Side-chain changes at a nanobody interface

The target is a dinitrogenase iron-molybdenum cofactor biosynthesis domain-containing protein from Campylobacterales.

Target sequence: MIAIPMHTKDATTLCDLYGKAPYFALLDETSGVFSVVENATQGEGPKCAKFLKSLGVDSTIFYHMGEGVYRAFEQHAISVYTAQHRYVSIDEIFINWGRFTQLDSTNFNELLDPGEGQSCQCGCH

Starting nanobody and first reference, numbered sequentially: EVKLVESGGGLVQPGGSLRLSCAASGSDFPFLLMGWYRQTPGKQRDLVADITLNGITYYGDSVKGRFTISRDNTKNTVYLQMNSLKPEDTAVYYCYGFDSNLEDYWGQGTQVTVSS

Co-folded model of the target and the binder:
């Protein structure tokens, strides 16, 4: 199950900033069915990883993510993927699942923007 | 006051088995997530296994196929059955819980030593 940060419960595209996204779409990567949940952990990125894990999430995808959030996901065994583009839709994520770059210890410094997630809300408008 | 109390650690020979138990007391609600971490000296705690309230499990790659996590929600208890133990499984094992108030709880740890 993939967590996709959303600005609103009706949004169809990935939120720019991960750390304080108000909602998540929970996508089943095999069926393409998704549901939307409120992010009860707003403002506490590390708690976000545990909350998502408790819902059965094993993977997430981002455009911007702070290093603190990434490390929390790594610590809780949630695989982290970069969308590399703004406005990637839920449908694009489903159709192209497996083609996104996964972050690991060798590439996370280049694929993260560790300064932005700390000072910004989800910038999805 | 919520407390996590581990039991079942000890010394075992390679290829042996242990069963860890962790009971939560002082909580009126089941944990959303319970699990086990382990730590060797000089290293960070590593996730061994966890299990959601609904029974969804995760295992670290080094223990997959050898360890089994389960929980009894009526007793707020999590179990770790450790089979085919190896010397590299030697560590302090910590029980972990995450509650509906989004708060973390840790046990004090139990030593598991796998040695001939």
């Amino acid at each position: 199950m993939i967590a996709i940060p959303m600005h609103t419960k009706d949004a169809t595209t990935l939120c720019d900033l991960y750390g304080k996204a108000p909602y998540f779409a929970l996508l089943d990567e095999t069926s393409g069915v998704f549901s939307v949940v409120e992010n009860a952990t707003q403002g506490e990125g590390p708690k976000c990883a545990k909350f998502l894990k408790s819902l059965g999430v094993d993977s997430t995808i981002f455009y911007h993510m702070g290093e603190g959030v990434y490390r929390a996901f790594e610590q809780h065994a949630i695989s982290v993927y970069t969308a590399q583009h703004r406005y990637v839709s839920i449908d694009e994520i489903f159709i192209n699942w497996g083609r996104f770059t996964q972050l690991d210890s060798t590439n996370f410094n280049e694929l993260l923007d560790p300064g932005e997630g700390q000072s910004c809300q989800c910038g999805c408008h | 006051e919520v407390k996590l109390v581990e039991s079942g650690g000890g010394l075992v020979q390679p290829g042996g088995s242990l069963r860890l138990s962790c009971a939560a007391s002082g909580s009126d609600f089941p944990f959303l997530l319970m699990g086990w971490y382990r730590q060797t000296p000089g290293k960070q705690r590593d996730l061994v296994a966890d299990i959601t309230l609904n029974g969804i499990t995760y295992y670290g790659d080094s223990v997959k196929g050898r360890f089994t996590i389960s929980r009894d929600n009526t007793k707020n208890t999590v179990y770790l059955q450790m089979n085919s133990l190896k010397p590299e499984d030697t560590a302090v094992y910590y029980c972990y819980g995450f509650d509906s108030n989004l708060e973390d709880y840790w046990g004090q740890g139990t030593q598991v030593t796998v040695s001939s």

All structures and binding changes described here are computed predictions, not laboratory observations.

1. Q: Binder Asp104, in CDR3, packs against target Lys50 and forms a salt bridge with it. Does the Asp104Arg mutant bind more tightly than the reference?
A: No; predicted binding is far weaker, and the reference stays. No reliable bound structure emerges, probably because arginine turns attraction to the lysine into repulsion.

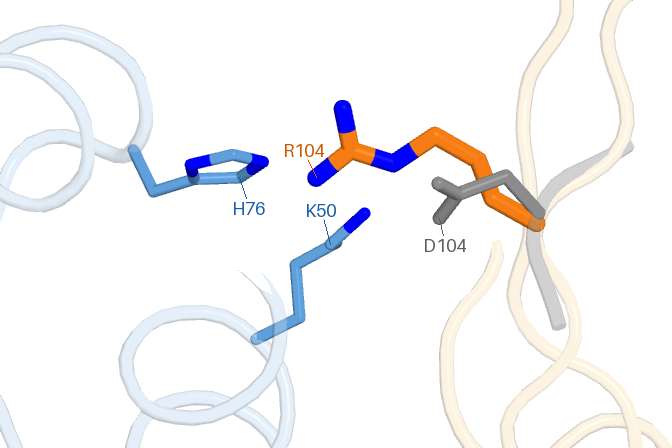
Asp104Arg laid onto the reference pose near target Lys50 and His76, with the old side chain gray, the new one orange and target residues blue. The close-ups each come from a single predicted structure, whose polar contacts are dashed; some don't hold up in repeat predictions, and the text doesn't count them.

2. Q: Binder Leu32 grazes target Ser54, binder Tyr96 and Asp104 meet target Lys50, and binder Leu102 contacts target Ala40, Thr41 and Lys47. Any binding penalty from combining Leu32Ser, Tyr96Phe, Leu102Phe and Asp104Glu?
A: Yes, a large predicted penalty, so none is kept. The mutant cannot be placed with confidence, and no single change can be blamed.

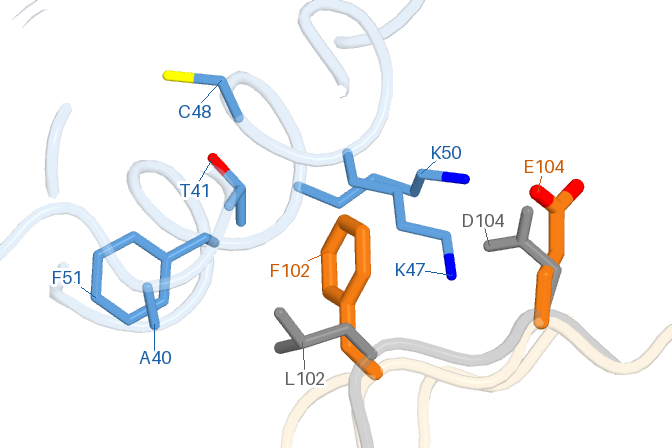
Leu102Phe and Asp104Glu laid onto the reference pose, near target Ala40, Thr41, Lys47 and Lys50.

3. Q: Binder Phe98 rests against target Lys50 and Phe51, while binder Glu103 pairs with target Lys47. Is Phe98Trp with Glu103Tyr an upgrade?
A: No, a steep predicted downgrade, and both are dropped. The binding arrangement becomes uncertain. Crowding by tryptophan or loss of the negative charge could each contribute.

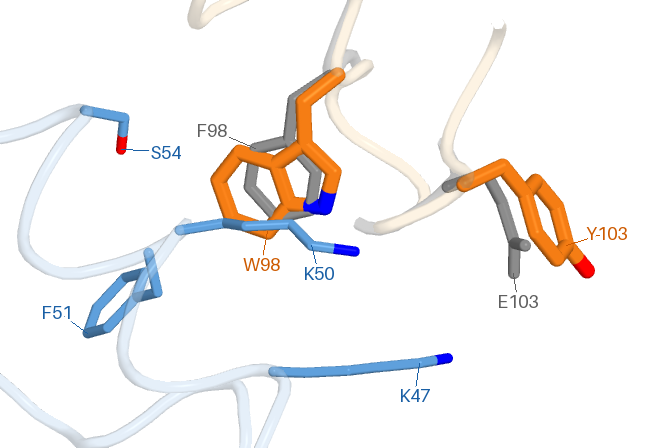
Phe98Trp and Glu103Tyr with target Lys47, Lys50, Phe51 and Ser54.

4. Q: Binder Tyr58, in CDR2, lies against target Lys53 and Ala77. Can the Tyr58Leu mutant out-bind the reference?
A: No, it roughly ties in the prediction, so tyrosine stays. Leucine touches target Lys53 and His76, and neighboring contacts reshuffle. A ring appears dispensable here if another nonpolar side chain supplies the packing.

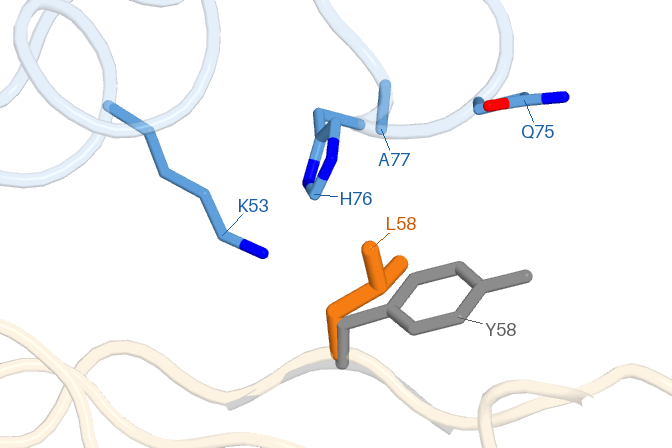
Tyr58Leu, with the old binder laid onto the new pose, near target Lys53, His76 and Ala77.

5. Q: Binder Tyr96 leans on target Lys50, the salt-bridge partner of binder Asp104. Does Tyr96Phe with Asp104Tyr strengthen binding?
A: No, modelled binding gets much weaker, and the reference stands. No convincing complex forms. Losing the charge pair is a plausible cause, although the hydroxyl at binder position 96 disappears too.

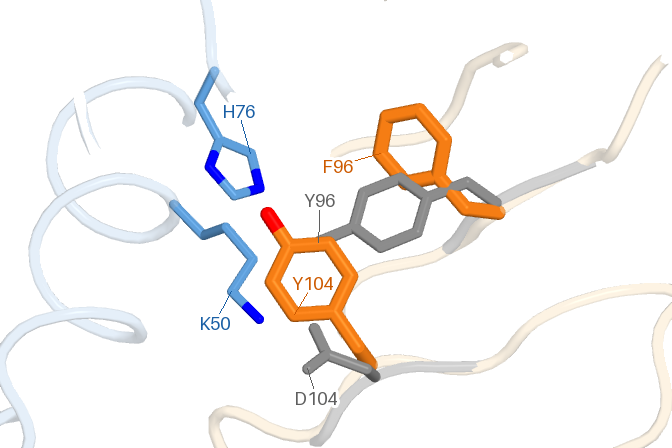
Asp104Tyr and Tyr96Phe laid onto the reference pose, near target Lys50 and His76.

6. Q: Binder Tyr96, at the start of CDR3, packs against target Lys50. True or false: Tyr96Gln makes a weaker binder.
A: False, it is predicted to be stronger and becomes the reference. Glutamine only brushes that lysine. Binder Leu33 shifts from target Lys53 to Lys50, and binder Tyr58 also stops packing against target Lys53. A slimmer polar side chain may let the surfaces settle differently, though the contacts offer no clear explanation.

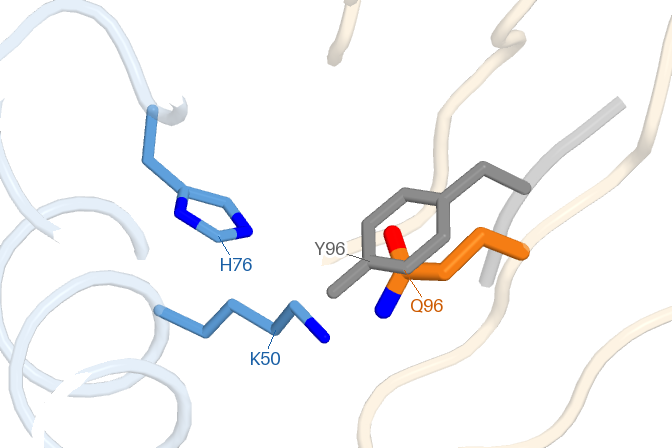
Tyr96Gln with target Lys50 and His76.

7. Q: Binder Asp104 still holds target Lys50 through packing and a salt bridge. Does the Asp104Glu mutant bind more tightly than the reference?
A: Yes, it is computed to bind more tightly and is carried forward. Glutamate keeps both interactions. Binder Leu32 and Leu33 gain packing against target Ser54 and Lys53, respectively, and binder Tyr58 trades target Ala77 for a hydrogen bond to the backbone of target Lys53. Binder Glu103 loses its salt bridge. The longer acid may preserve the charge pair while letting the other loops sit better.

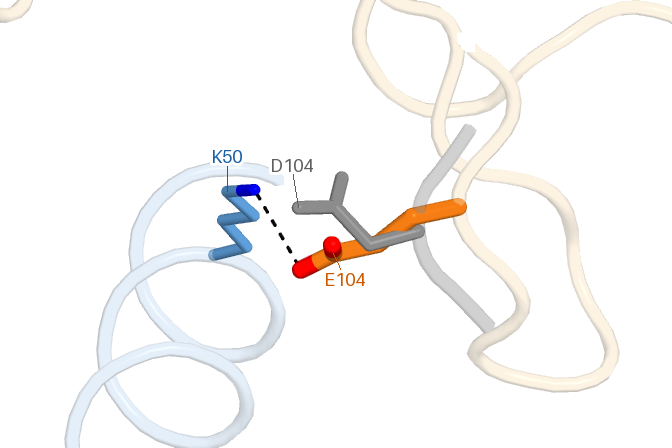
Asp104Glu with target Lys50.

8. Q: Binder Glu103 now has no lasting contact with the target. Any binding penalty from Glu103Asp?
A: Essentially none is predicted, and no bonus either, so glutamate stays. Aspartate also finds no partner, which probably explains why shortening the acid matters so little.

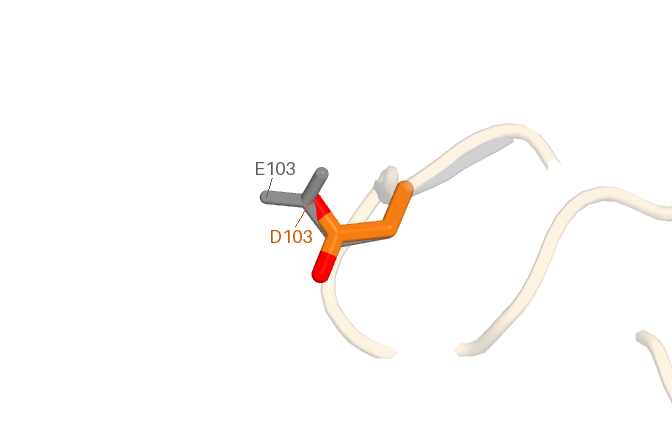
Glu103Asp, with no target residue near enough to draw.

9. Q: Binder Phe29 makes no consistent contact, binder Leu32 touches target Ser54, and binder Glu104 pairs with target Lys50. Binder Tyr58 lies against target Lys53, Val57 and Asp58, hydrogen-bonding to the backbone of the first two. Is the combination Phe29Val, Leu32Arg, Tyr58Phe and Glu104Asp an upgrade?
A: Yes, a predicted upgrade, and the new reference. Binder Arg32 packs against target Phe51 and Ser54 and hydrogen-bonds to the serine. In the binder, Phe58 retains the packing without the hydrogen bonds, Asp104 keeps the salt bridge, and Val29 remains unengaged. Added CDR1 contact may help, but no change earns the credit alone.

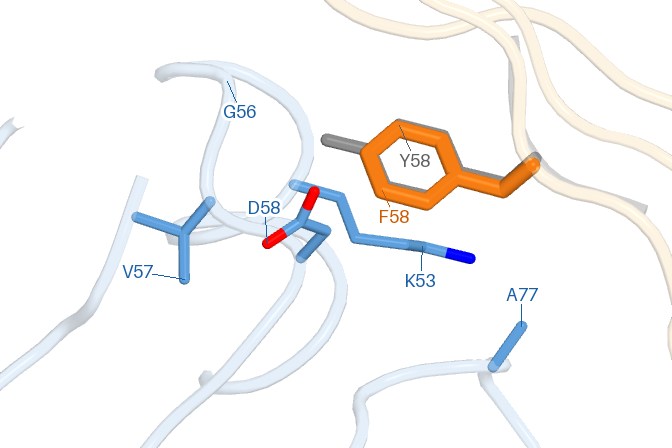
Tyr58Phe with target Lys53, Val57 and Asp58.

10. Q: In this reference, binder Glu103 again forms a salt bridge with target Lys47. Can the Glu103Asp mutant out-bind it?
A: No, the prediction is about a tie, and the change is not kept. The shorter acid loses the bridge, suggesting that this pairing contributes little.

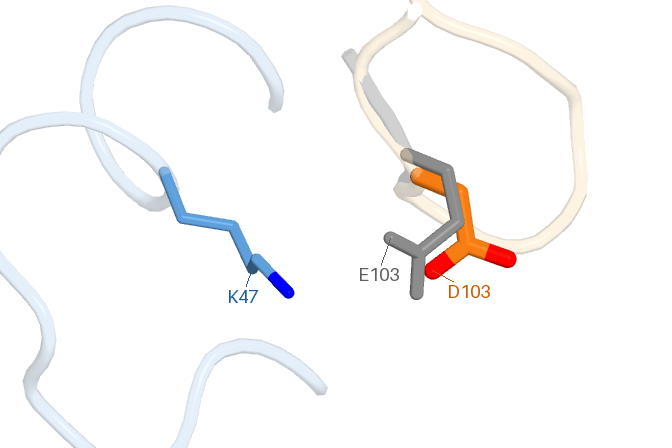
Glu103Asp with target Lys47.

11. Q: Binder Phe58 covers target Lys53, Val57 and Asp58. Binder Leu102 touches target Ala40 and makes a backbone hydrogen bond with target Lys47. Does Phe58Gln with Leu102Val strengthen binding?
A: No, binding is expected to get far weaker, and neither is kept. The mutant has no dependable placement. A polar amide and a shorter side chain may erode nonpolar packing at separate sites, in unknown proportions.

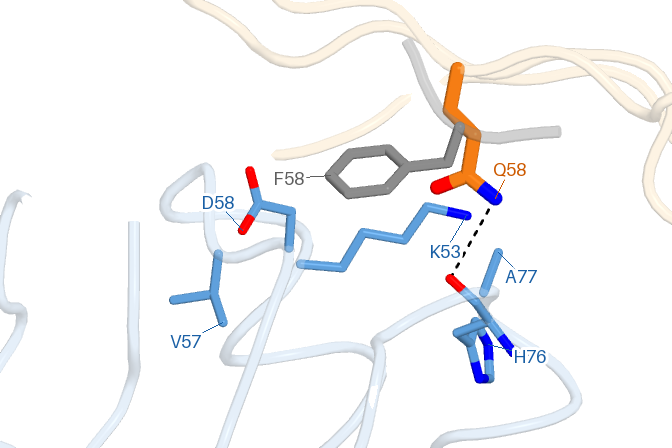
Phe58Gln with target Lys53, Val57 and Asp58.

12. Q: Binder Arg32 contacts target Phe51 and Ser54, while binder Thr57, in CDR2, has no regular target partner. True or false: Arg32Asn with Thr57Pro makes a weaker binder.
A: False, modelled binding is stronger, and this becomes the reference. Binder Asn32 merely skims target Ser54 and binder Pro57 stays unengaged, so contacts do not explain the gain. Proline might stiffen the loop, or asparagine might avoid the cost of immobilizing a long arginine.

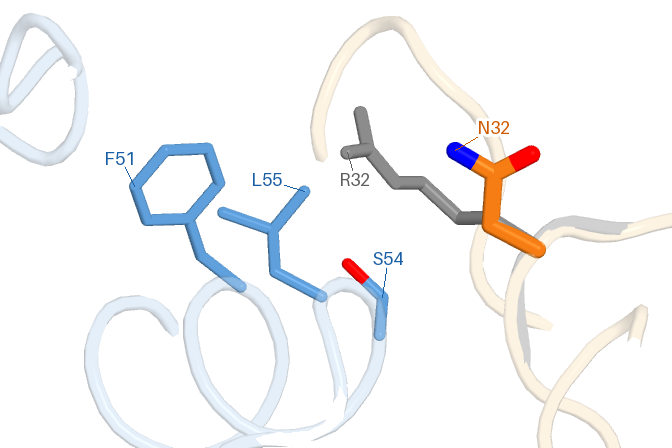
Arg32Asn with target Phe51, Ser54 and Leu55.

13. Q: Binder Tyr59 and Gln96 lightly touch target Ala77 and Lys50, respectively. Does the mutant with Tyr59Val and Gln96Gly bind more tightly than the reference?
A: No; predicted binding is weaker, and the reference holds. Neither new residue engages the target. Binder Tyr37 loses its hydrogen bond to target His76, and binder Phe58 slides from target Val57 and Asp58 to Ala77. One or both replaced side chains may support the residues that make the main contacts.

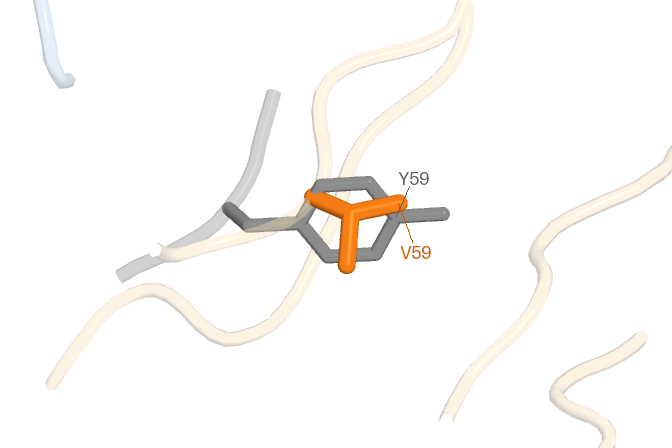
Tyr59Val, with no target residue near enough to draw.

14. Q: Binder Asp28 lacks a stable target contact, binder Phe58 sits on target Lys53, Val57 and Asp58, and target Lys50 grazes binder Gln96 while pairing with binder Asp104. Any binding penalty from combining Asp28Leu, Phe58Tyr, Gln96Tyr and Asp104Glu?
A: Yes, a heavy computed penalty, so all are discarded. Binder Glu104 keeps the bridge, but binder Tyr58 packs only against target Ala77. Binder Tyr37 and Leu102 lose packing against target His76 and Thr41, respectively. Undoing the favorable change of mutant 6 may contribute, though it is not isolated here.

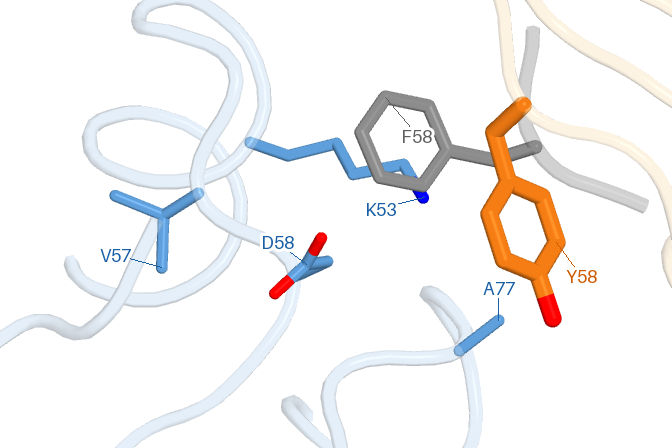
Phe58Tyr with target Lys53, Val57, Asp58 and Ala77.

15. Q: Binder Leu33, in CDR1, rests on target Lys50 and Lys53, and binder Leu102 nestles against target Ala40, Thr41 and Phe51. Is Leu33Ala with Leu102Tyr an upgrade?
A: No, a severe predicted downgrade, leaving the reference unchanged. No trustworthy complex results. Alanine may leave a gap over the lysines, tyrosine may be too bulky for its site, or both.

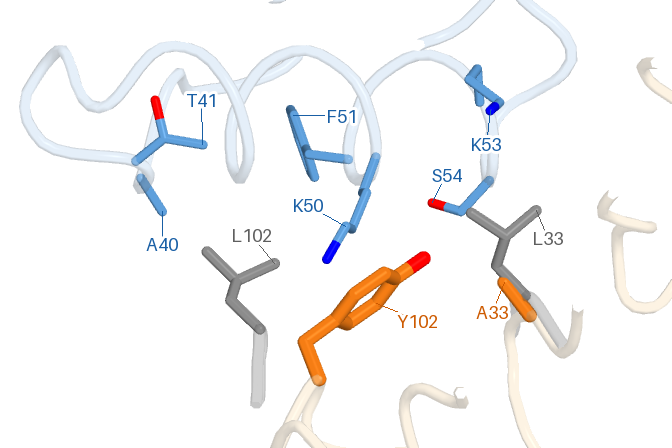
Leu102Tyr and Leu33Ala laid onto the reference pose, near target Ala40, Thr41, Lys50, Phe51 and Lys53.

16. Q: Binder Asp104 forms a salt bridge with target Lys50. Can the Asp104Gln mutant out-bind the reference?
A: No, it is predicted to fall far short, and aspartate stays. Its position on the target is unresolved. Glutamine resembles glutamate in size but is neutral, so comparison with mutant 7 points to negative charge as the key property.

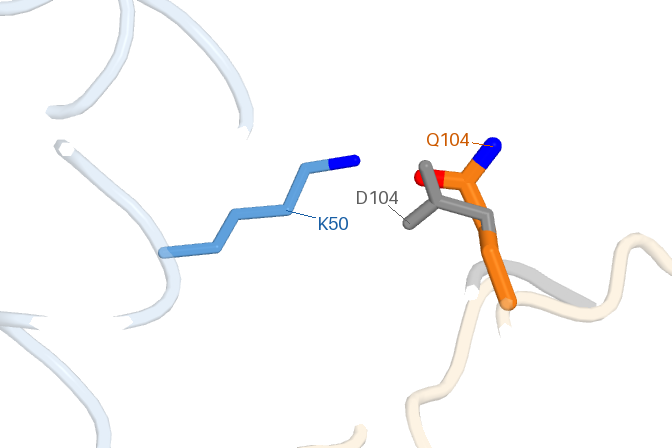
Asp104Gln laid onto the reference pose, near target Lys50.

The best design is mutant 12, predicted to bind far better than the start. Its net changes are Phe29Val, Leu32Asn, Thr57Pro, Tyr58Phe and Tyr96Gln.

Final sequence: EVKLVESGGGLVQPGGSLRLSCAASGSDVPFNLMGWYRQTPGKQRDLVADITLNGIPFYGDSVKGRFTISRDNTKNTVYLQMNSLKPEDTAVYYCQGFDSNLEDYWGQGTQVTVSS

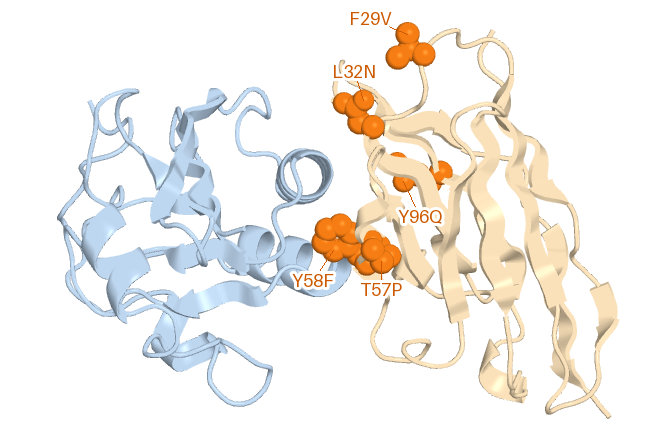
The final complex, with the target pale blue, the binder pale orange and side chains that differ from the start as orange spheres.

The predictions favor a binder that meets the target's helical Lys50 and Lys53 with acids for their charged tips and nonpolar groups for their hydrocarbon stems. Binder Asp104 and Asp50 supply the acids, and binder Leu33 and Phe98 the packing. The evidence is clearest at binder position 104, where aspartate or glutamate can serve; Asp50 is never varied, and the Glu103 bridge appears optional.

Around this center, the predictions favor a sizeable nonpolar side chain at binder position 58, glutamine over tyrosine at 96, and keeping binder Leu102 against target Ala40, Thr41 and Phe51. Binder Tyr37 and Leu47 add framework contacts with target His76, and binder Thr52 meets target Ser54. Above all, the predictions argue against a neutral or positive residue at binder position 104. Resizing binder Leu33, Phe98 or Leu102, or placing glutamine at 58 or glycine at 96, also looks risky, though that evidence comes only from combined changes.